# A nanobody against a Haloprofundus universal stress protein

The target was a universal stress protein from Haloprofundus.

Target sequence: MKRVIMPVDAEPERLDGQLATLDRLFDRADVEVTVLYVYEEIDSPADEAGKTVIESINENIESLRDAPDTVERAGTRLADDGVEASVLTTVGEPKQAIQDVAEEIDADVILIGNSRRTPVGKAVFGSVTQGIILEGDRPVLVAN

Starting nanobody (VHH), numbered sequentially rather than by an antibody scheme: EVQLVESGGGLVQAGGSLRLSCVASGIGFKILLMAWYRQPPGNERDWVATILYRKTYYADSVKGRFTVSRDNAKNTLYLQMNSLEPEDTATYYCWDNSHFIWGQGTLVTVSS

Predicted structure:
């Protein structure tokens, strides 16, 4: 059983690419997917270093009120397809939050969505994706 | 619609035990993180215990006395509370991380 963490944001095209990539690379019975949404608090404290996933949620519990429709769609779509799927929301800076959750659940792979290309067709990675690729110690799949 | 319903609260003497349940309905996928919080009379809501994936986490005040668990087939979260103290008197709330939903709460009163 492979543990895949799939960070999802509000962009439907990124999610569509992630779902298509997952279906192409993994048998449904061999994968367990964690859909992760990172709630980015605009007025968050300057120092988020050293906080656990649980601490970050508890400090912000009264501010957590909704998530993009893409999150529910990802969880429901995977479950309807017979994939063992779960949804987790956490709080913090996206790169660090993704790495922290990946460590917490001992993920095998991080599956990141990407829908941007230059006019010449080259992929353009955002700072979150680049940071995870360069700083992480586990495989990263970038879905196009 | 996702709904959470807590039950199992009541009046108990110090040193006693209670088991709380939280039944979740309307869920289309598994919830990776569920948690218990409590609100003592006249005070703010405090964290009690969390289950995240296959791990459990506890506030220092309840470690060794409380056990959080769940049955995913029944979409039910449990809190086993042992060695209850008067300071455990509170309304206990279940929380769904995926939908940001609170239950209505169940009152636990621990008499000395």
């Amino acid at each position: 059983m492979k543990r895949v963490i799939m960070p999802v944001d509000a962009e439907p095209e990124r999610l569509d690419g992630q779902l298509a990539t997952l279906d192409r690379l993994f048998d449904r019975a061999d994968v367990e997917v964690t859909v992760l949404y990172v709630y980015e608090e605009i007025d968050s404290p300057a120092d988020e270093a050293g906080k656990t996933v649980i601490e970050s949620i508890n400090e912000n519990i009264e501010s957590l009120r909704d998530a993009p429709d893409t999150v529910e769609r990802a969880g429901t779509r995977l479950a309807d397809d017979g994939v063992e799927a779960s949804v987790l929301t956490t709080v913090g800076e996206p790169k660090q939050a993704i790495q922290d959750v990946a460590e917490e659940i001992d993920a095998d792979v991080i599956l990141i969505g990407n829908s941007r290309r230059t006019p010449v067709g080259k992929a353009v990675f955002g700072s979150v994706t680049q940071g995870i690729i360069l700083e992480g110690d586990r495989p990263v799949l970038v879905a196009n | 619609e996702v709904q959470l319903v807590e039950s199992g609260g009541g009046l108990v003497q110090a040193g006693g035990s209670l088991r709380l349940s939280c039944v979740a309905s309307g869920i289309g996928f598994k919830i990776l993180l569920m948690a218990w919080y409590r609100q003592p009379p006249g005070n703010e809501r405090d964290w009690v215990a969390t289950i995240l994936y296959r791990k459990t986490y506890y506030a220092d005040s309840v470690k060794g006395r409380f056990t959080v668990s769940r049955d995913n087939a029944k979409n039910t979260l449990y809190l086993q509370m042992n060695s209850l103290e008067p300071e455990d008197t509170a309304t206990y709330y279940c929380w769904d991380n995926s939908h940001f939903i609170w239950g209505q709460g169940t009152l636990v009163t621990v008499s000395s």

All structures and effects on binding were computed, so they are plausible estimates rather than measurements.

## The binder's CDR1 and CDR3

With p.Lys30Ile/p.Asn97Leu, the modelled complex seemed far more loosely bound than with the starting design. Binder Lys30 had formed a salt bridge with target Glu84 and backbone hydrogen bonds with target Ala85 and Val87, while binder Asn97 had bonded to the backbone of target Thr89. The candidate docked differently, with Ile30 against target Leu88 and Ile105, and Leu97 against target Leu64. The lost polar contacts may have held the loops in register. The starting design remained the running best.

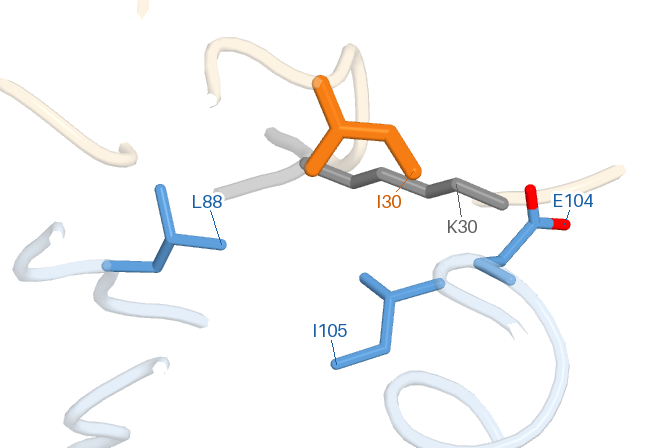
Binder p.Lys30Ile near target Leu88, Glu104 and Ile105, with the old binder laid onto the new pose, the old side chain gray, the new one orange and target residues blue. In every panel, a dashed line is a polar contact in that particular model; the text counts only contacts that most of the models share.

Predicted binding to the target, given p.Phe29Pro/p.Phe100Trp, dropped. In CDR1, Pro29 still met target Gly75 and Val87 but no longer reached Glu72. In CDR3, Phe100 had covered the target loop from Leu64 to Ala67, whereas Trp100 left it for target Ile57, keeping only Thr89. Either the shorter reach of proline or the bulk of tryptophan could have been responsible.

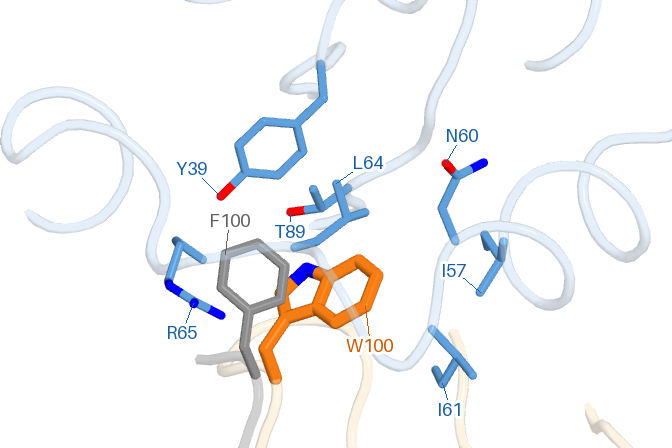
Binder p.Phe100Trp among target Ile57, Leu64, Arg65 and Thr89.

## CDR2 and the target loop around Arg65

Predicted binding of the target after p.Leu52Phe/p.Phe100Leu improved, and this candidate became the running best. In CDR2, Phe52 kept the leucine's contacts with target Leu88 and Glu104 and extended to Val53 and Ile54, plausibly burying more nonpolar surface. Binder Leu100 held target Leu64, Arg65, Asp66 and Thr89, giving up Ala67. Binder Lys55 also gained a salt bridge with target Glu104. Neither substitution could be credited alone.

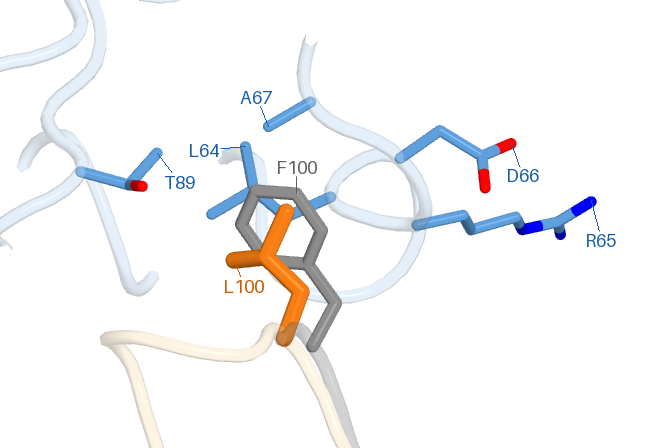
Binder p.Phe100Leu beside target Leu64 to Ala67 and Thr89.

Computed for p.Lys55Ser/p.Leu100Phe was weaker binding than for the new running best. Binder Ser55 offered target Glu104 a neutral hydrogen bond in place of the salt bridge, and binder Phe100 recovered target Ala67. The wider contact with the loop evidently either failed to offset the loss of charge pairing or was no advantage in itself.

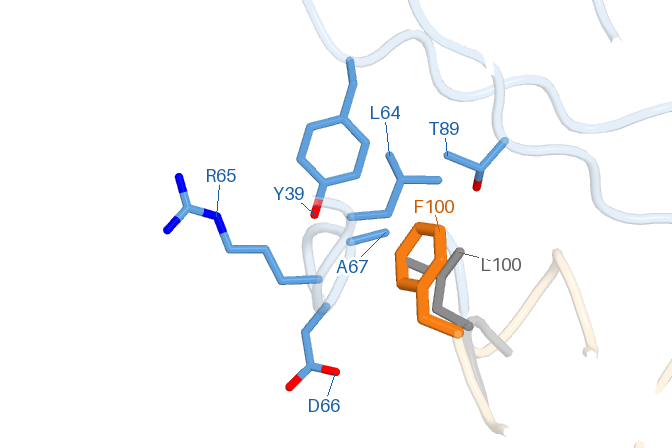
Binder p.Leu100Phe with target Tyr39, Leu64 to Ala67 and Thr89.

The computed verdict on p.Phe52Leu/p.Lys55Arg was essentially unchanged binding, and the running best was retained. Binder Leu52 let go of target Val53 and Ile54, and Arg55, though still positive, only grazed target Glu104. The contacts did not explain why these losses cost so little. Unless arginine compensated in some unseen way, the result suggested that binder Leu100 had contributed to the earlier gain.

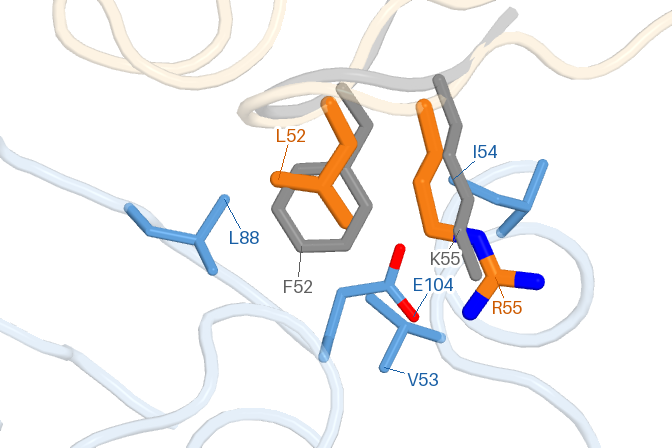
Binder p.Phe52Leu/p.Lys55Arg with target Val53, Ile54, Leu88 and Glu104.

With p.Phe52Leu/p.Tyr53Asp, the predicted complex seemed more loosely bound. Binder Leu52 again fell short of target Val53 and Ile54, while Asp53 exchanged the tyrosine's contact with target Ile105 for a salt bridge to target Arg3. Since Leu52 had been tolerated in the preceding candidate, suspicion fell on the aspartate. A carboxylate is costly to strip of water, and a new ion pair need not repay that cost.

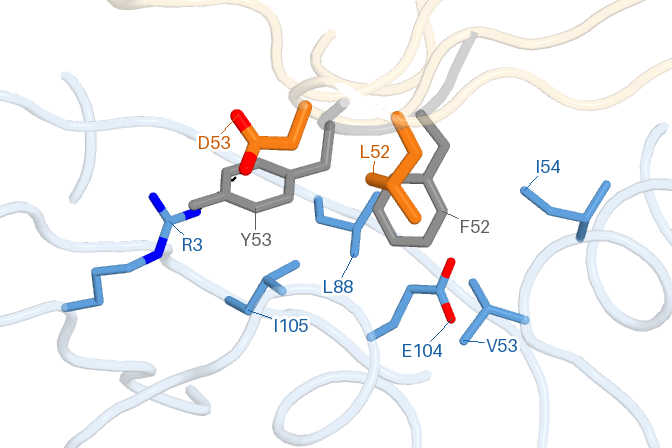
Binder p.Phe52Leu/p.Tyr53Asp with target Arg3, Val53, Ile54 and Ile105.

## Along the target strand from Ala85 to Thr89

Given p.Phe29Tyr/p.Phe52Ala, the expected strength of binding fell. Binder Tyr29 preserved the ring's contacts with target Glu72, Gly75 and Val87 and added a hydrogen bond to Glu72. Binder Ala52, however, made no lasting contact with the target. Uncovering the nonpolar patch of target Val53, Ile54 and Leu88 probably outweighed anything the new hydroxyl offered.

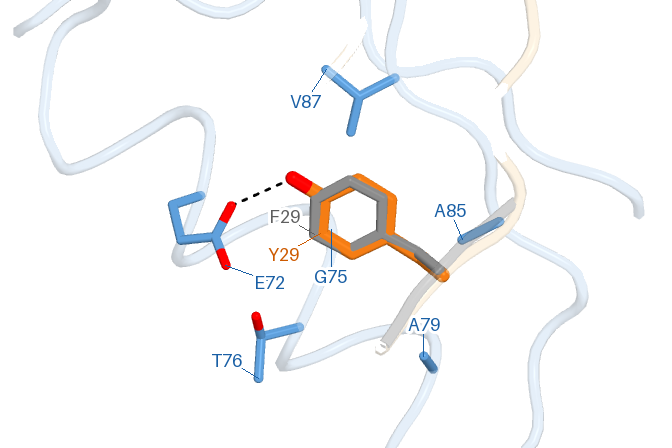
Binder p.Phe29Tyr near target Glu72, Gly75 and Val87.

Modelled binding after p.Leu33Tyr/p.Ser98Ile deteriorated sharply. In the running best, Leu33 rested on target Leu88, and Ser98 hydrogen-bonded to the backbone of target Val87. The candidate could not be placed reliably, so its contacts were unknown. Both substitutions added bulk close to the strand, and isoleucine has no hydroxyl, so crowding or a lost hydrogen bond were possible causes.

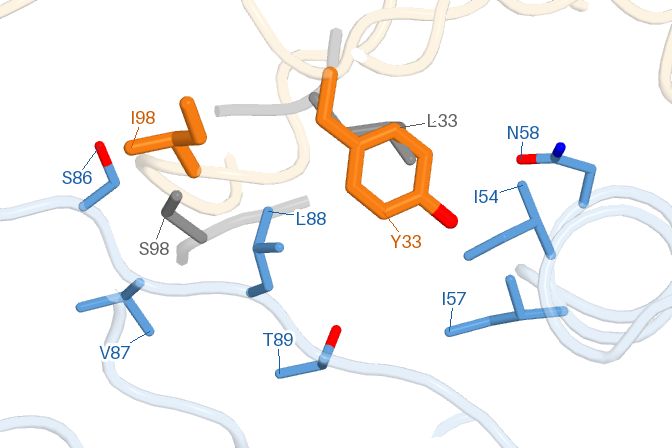
Binder p.Leu33Tyr/p.Ser98Ile with target Ile54, Ile57, Asn58 and Ser86 to Thr89.

For p.Phe29Trp/p.Tyr57Leu, the computation gave much weaker binding. Binder Trp29 spread onto target Thr76, Ala85 and Ser86, while Leu57 stayed on target Ile54 but lacked the tyrosine's hydrogen bond to target Glu104. Elsewhere, binder Lys30, Tyr37 and Trp47 lost interactions with target Ser86, Asn58 and Ile54, respectively. The broader footprint at one site thus seemed to come with poorer seating of the whole nanobody.

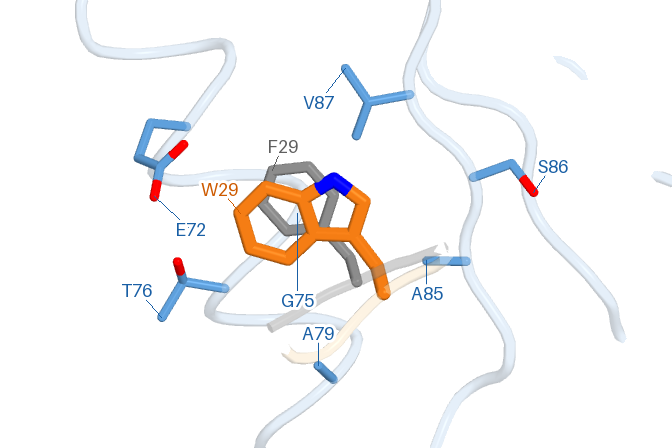
Binder p.Phe29Trp among target Glu72, Gly75, Thr76 and Ala85 to Val87.

The predicted verdict on p.Gly28Glu/p.Lys30Glu was greatly reduced binding. Binder Gly28 had only brushed target Ala79, but Lys30 had paired with target Glu84. No dependable binding geometry emerged for the candidate. Repulsion was a reasonable inference, since CDR1 had lost a positive charge and gained negative ones where it had faced that glutamate.

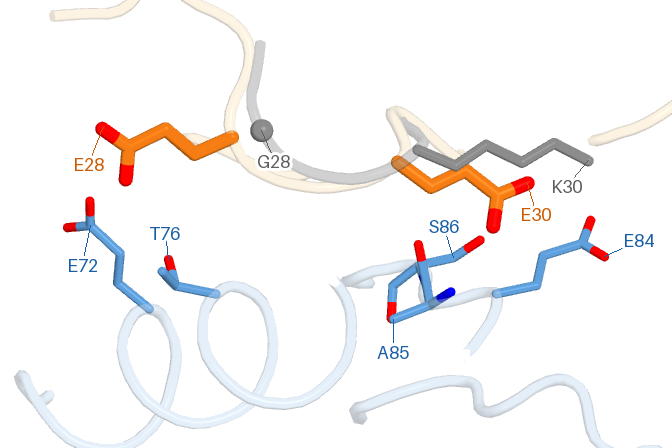
Binder p.Gly28Glu/p.Lys30Glu laid onto the earlier design's pose, near target Glu72, Thr76 and Glu84 to Ser86.

With p.Gly28Val/p.Leu100Pro, the computed complex appeared less tightly bound. Binder Val28 found target Thr76, and binder Asn97 gained hydrogen bonds to target Thr89. Binder Pro100, however, touched only target Arg65, abandoning Leu64, Asp66 and Thr89. Proline's side chain folds back onto its own backbone and probably could not fill the space that leucine had occupied.

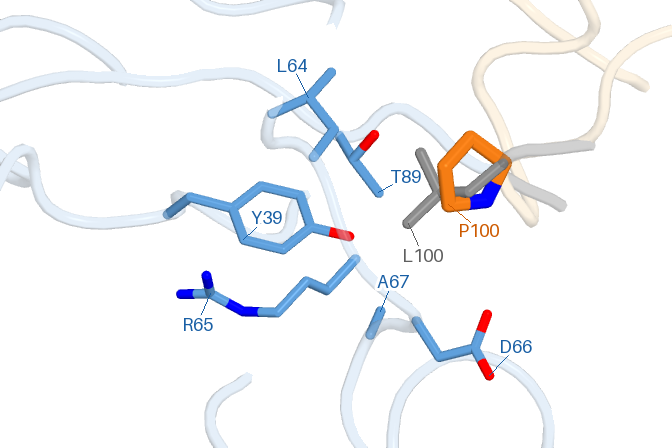
Binder p.Leu100Pro beside target Leu64 to Ala67 and Thr89.

## The target helix around Ile54 and the neighbouring strand

Predicted binding, given p.Lys30Ser/p.Trp95Ile, dropped steeply. Binder Ser30 made backbone hydrogen bonds with target Ala85 and Val87 but could not form the salt bridge to Glu84. In CDR3, Trp95 had spanned target Ile57, Ile61 and Leu64, of which the smaller Ile95 reached only Ile61. Backbone pairing apparently could not make up for losing a charge pair and a broad hydrophobic contact together.

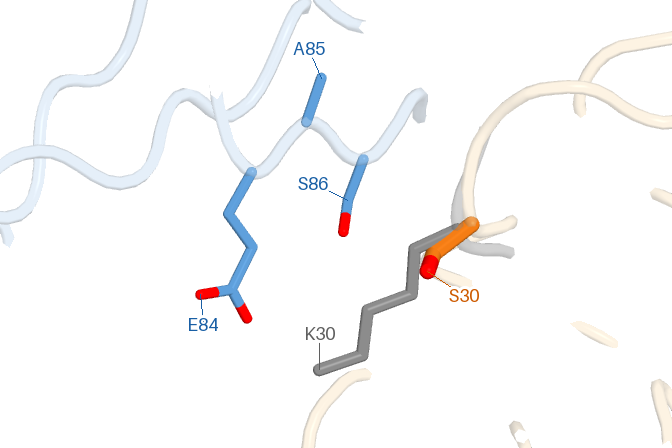
Binder p.Lys30Ser against target Glu84, Ala85 and Ser86.

After p.Thr50Arg/p.Phe52Leu, expected binding of the target deteriorated greatly. The compact Thr50 of CDR2 had lain against target Ile54, whereas Arg50 hydrogen-bonded to the backbone of target Ile54 and Glu55. Binder Leu52 kept only target Ile54 and Leu88. Binder Trp47 and Tyr57 came away from target Ile54, and binder Trp95 from target Ile57, which suggested that the long, charged arginine had wedged the nonpolar surfaces apart.

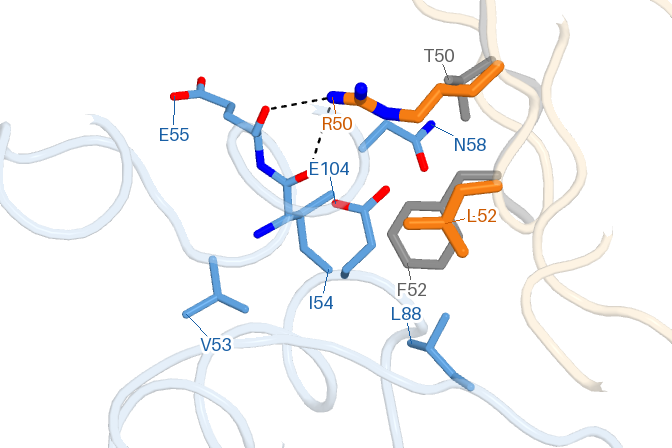
Binder p.Thr50Arg/p.Phe52Leu with target Val53 to Glu55, Leu88 and Glu104.

Weaker binding was computed for p.Leu32Tyr/p.Phe52Leu. In CDR1, Tyr32 retained target Ser86 and Leu88 and reached on to Ile105, but binder Tyr53 lost its own contact with that isoleucine. Binder Leu52 again gave up target Val53 and Ile54. The new ring may simply have displaced a neighbour, leaving nothing to balance the thinner contact with the helix.

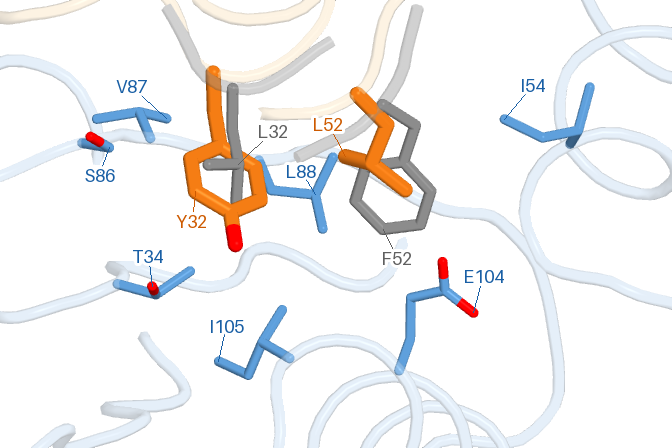
Binder p.Leu32Tyr/p.Phe52Leu with target Ile54, Ser86, Leu88 and Ile105.

The modelled verdict on p.Thr50Tyr/p.Ser98Thr was severely reduced binding. Both new residues kept the old partners, Tyr50 touching target Ile54 and Thr98 bonding to the backbone of target Val87, so their own contacts did not account for the fall. Binder Trp47 lost target Ile54, however, and binder Leu100 lost target Asp66. Extra bulk at either substituted site might have lifted these neighbours away.

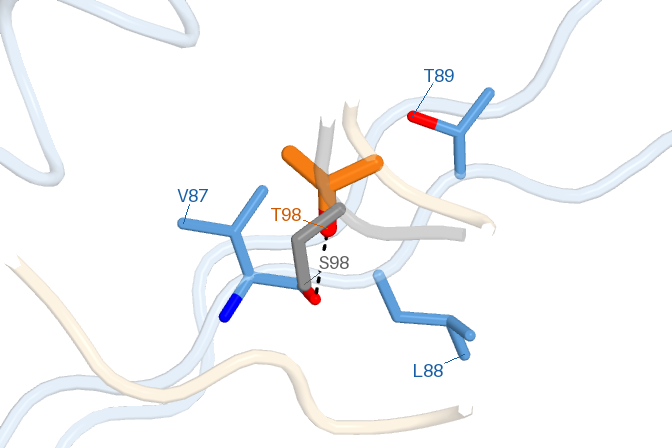
Binder p.Ser98Thr beside target Val87, Leu88 and Thr89.

## CDR1 between target Glu72 and Leu88

With p.Phe29Tyr/p.Leu32Pro, the modelled complex seemed more tightly bound, and this candidate became the running best. Binder Tyr29 hydrogen-bonded to target Glu72 and added Ala85 to the ring's contacts. Binder Pro32 met target Val87 as well as Ser86 and Leu88, and binder Tyr53 gained a hydrogen bond to target Thr34. Proline may have stiffened CDR1 in a shape suited to the strand. Its share could not be separated from that of Tyr29, which had earlier failed to rescue the candidate carrying Ala52.

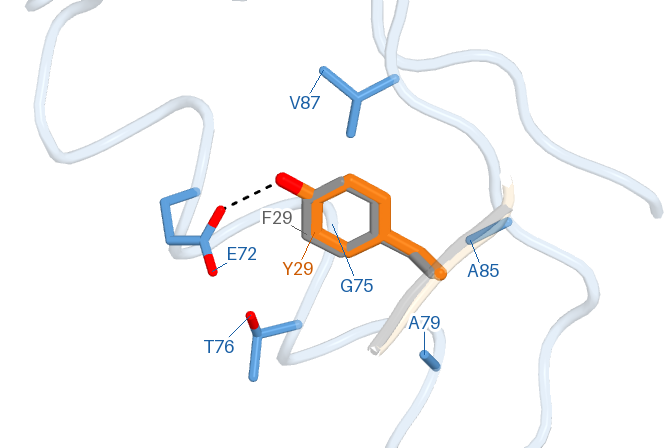
Binder p.Phe29Tyr with target Glu72, Gly75, Ala85 and Val87.

Given p.Tyr29Ser/p.Leu100Phe, predicted binding fell far below that of the new running best. Binder Ser29 lost target Glu72 and Gly75 and scarcely reached Ala85 and Val87, while binder Lys30 no longer lay closely against target Glu84. Binder Phe100 touched the same residues as Leu100, which by then included target Ala67. The missing ring at binder position 29 was therefore the likelier cause, serine being too short to fill the site.

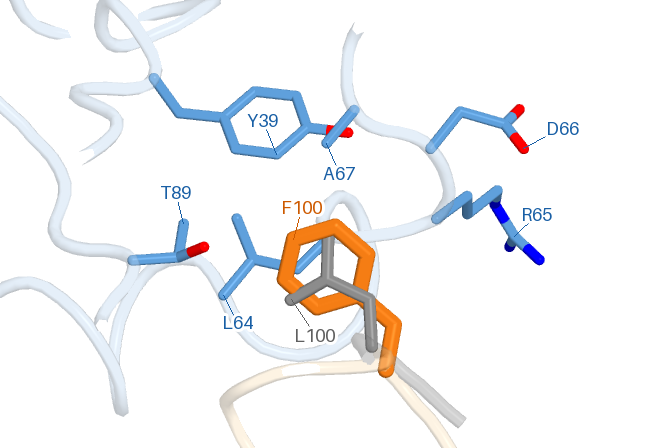
Binder p.Leu100Phe near target Tyr39, Leu64 to Ala67 and Thr89.

Computed binding after p.Pro32Tyr/p.Thr50His deteriorated markedly, and the running best stood. Binder Tyr32 lacked the proline's contact with target Val87, and its neighbours loosened: Tyr29 left target Ala85, and Lys30 lost its close fit against target Glu84 and Ser86. Binder His50 still touched target Ile54, but like arginine and tyrosine it was larger than the threonine it replaced. A reshaped CDR1, crowding at the helix, or both could have explained the result.

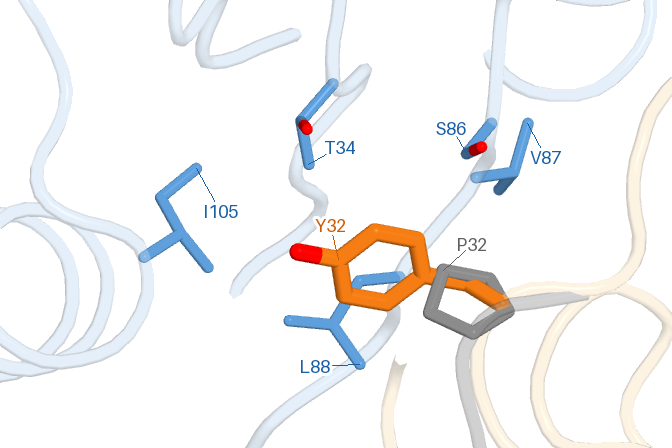
Binder p.Pro32Tyr with target Thr34, Ser86 to Leu88 and Ile105.

## The interface as a whole

The overall best design carried p.Phe29Tyr/p.Leu32Pro/p.Leu52Phe/p.Phe100Leu. It was predicted to bind far better than the starting nanobody, through a confidently modelled interface.

Final sequence: EVQLVESGGGLVQAGGSLRLSCVASGIGYKIPLMAWYRQPPGNERDWVATIFYRKTYYADSVKGRFTVSRDNAKNTLYLQMNSLEPEDTATYYCWDNSHLIWGQGTLVTVSS

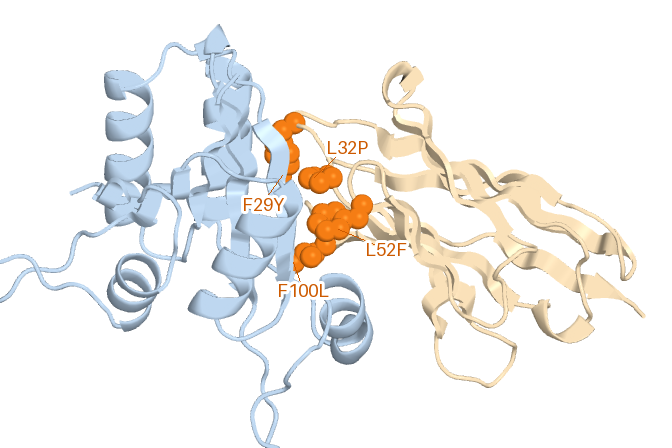
The final complex, with the target pale blue, the binder pale orange and the side chains that differ from the start as orange spheres.

Along the target strand from Ala85 to Thr89, the predictions favored a close fit with hydrogen bonds to the backbone, supplied by binder Lys30, Asn97 and Ser98. They also favored a positive charge at binder position 30, opposite target Glu84, and the pairing of a compact Pro32 with Tyr29, whose ring and hydroxyl both met target Glu72.

On the target helix and the following loop, the preference was mainly for nonpolar cover. Binder Trp47, Phe52, Tyr57 and a small Thr50 surrounded target Ile54, although leucine at binder position 52 was tolerated in one pairing. Binder Trp95 spanned target Ile57, Ile61 and Leu64, and a medium-sized Leu100 lay along the loop. Nearby, binder Lys55 paired with target Glu104, and binder Tyr53 rested on target Ile105.

The predictions disfavored candidates with acidic residues at binder positions 28 and 30 or at 53, larger side chains at 32, 33, 50 or 98, or much smaller ones at 29, 52 or 95. Because substitutions always came in pairs, each of these preferences remained an inference. Across the series, a new contact generally brought no predicted benefit when neighbouring residues lost theirs.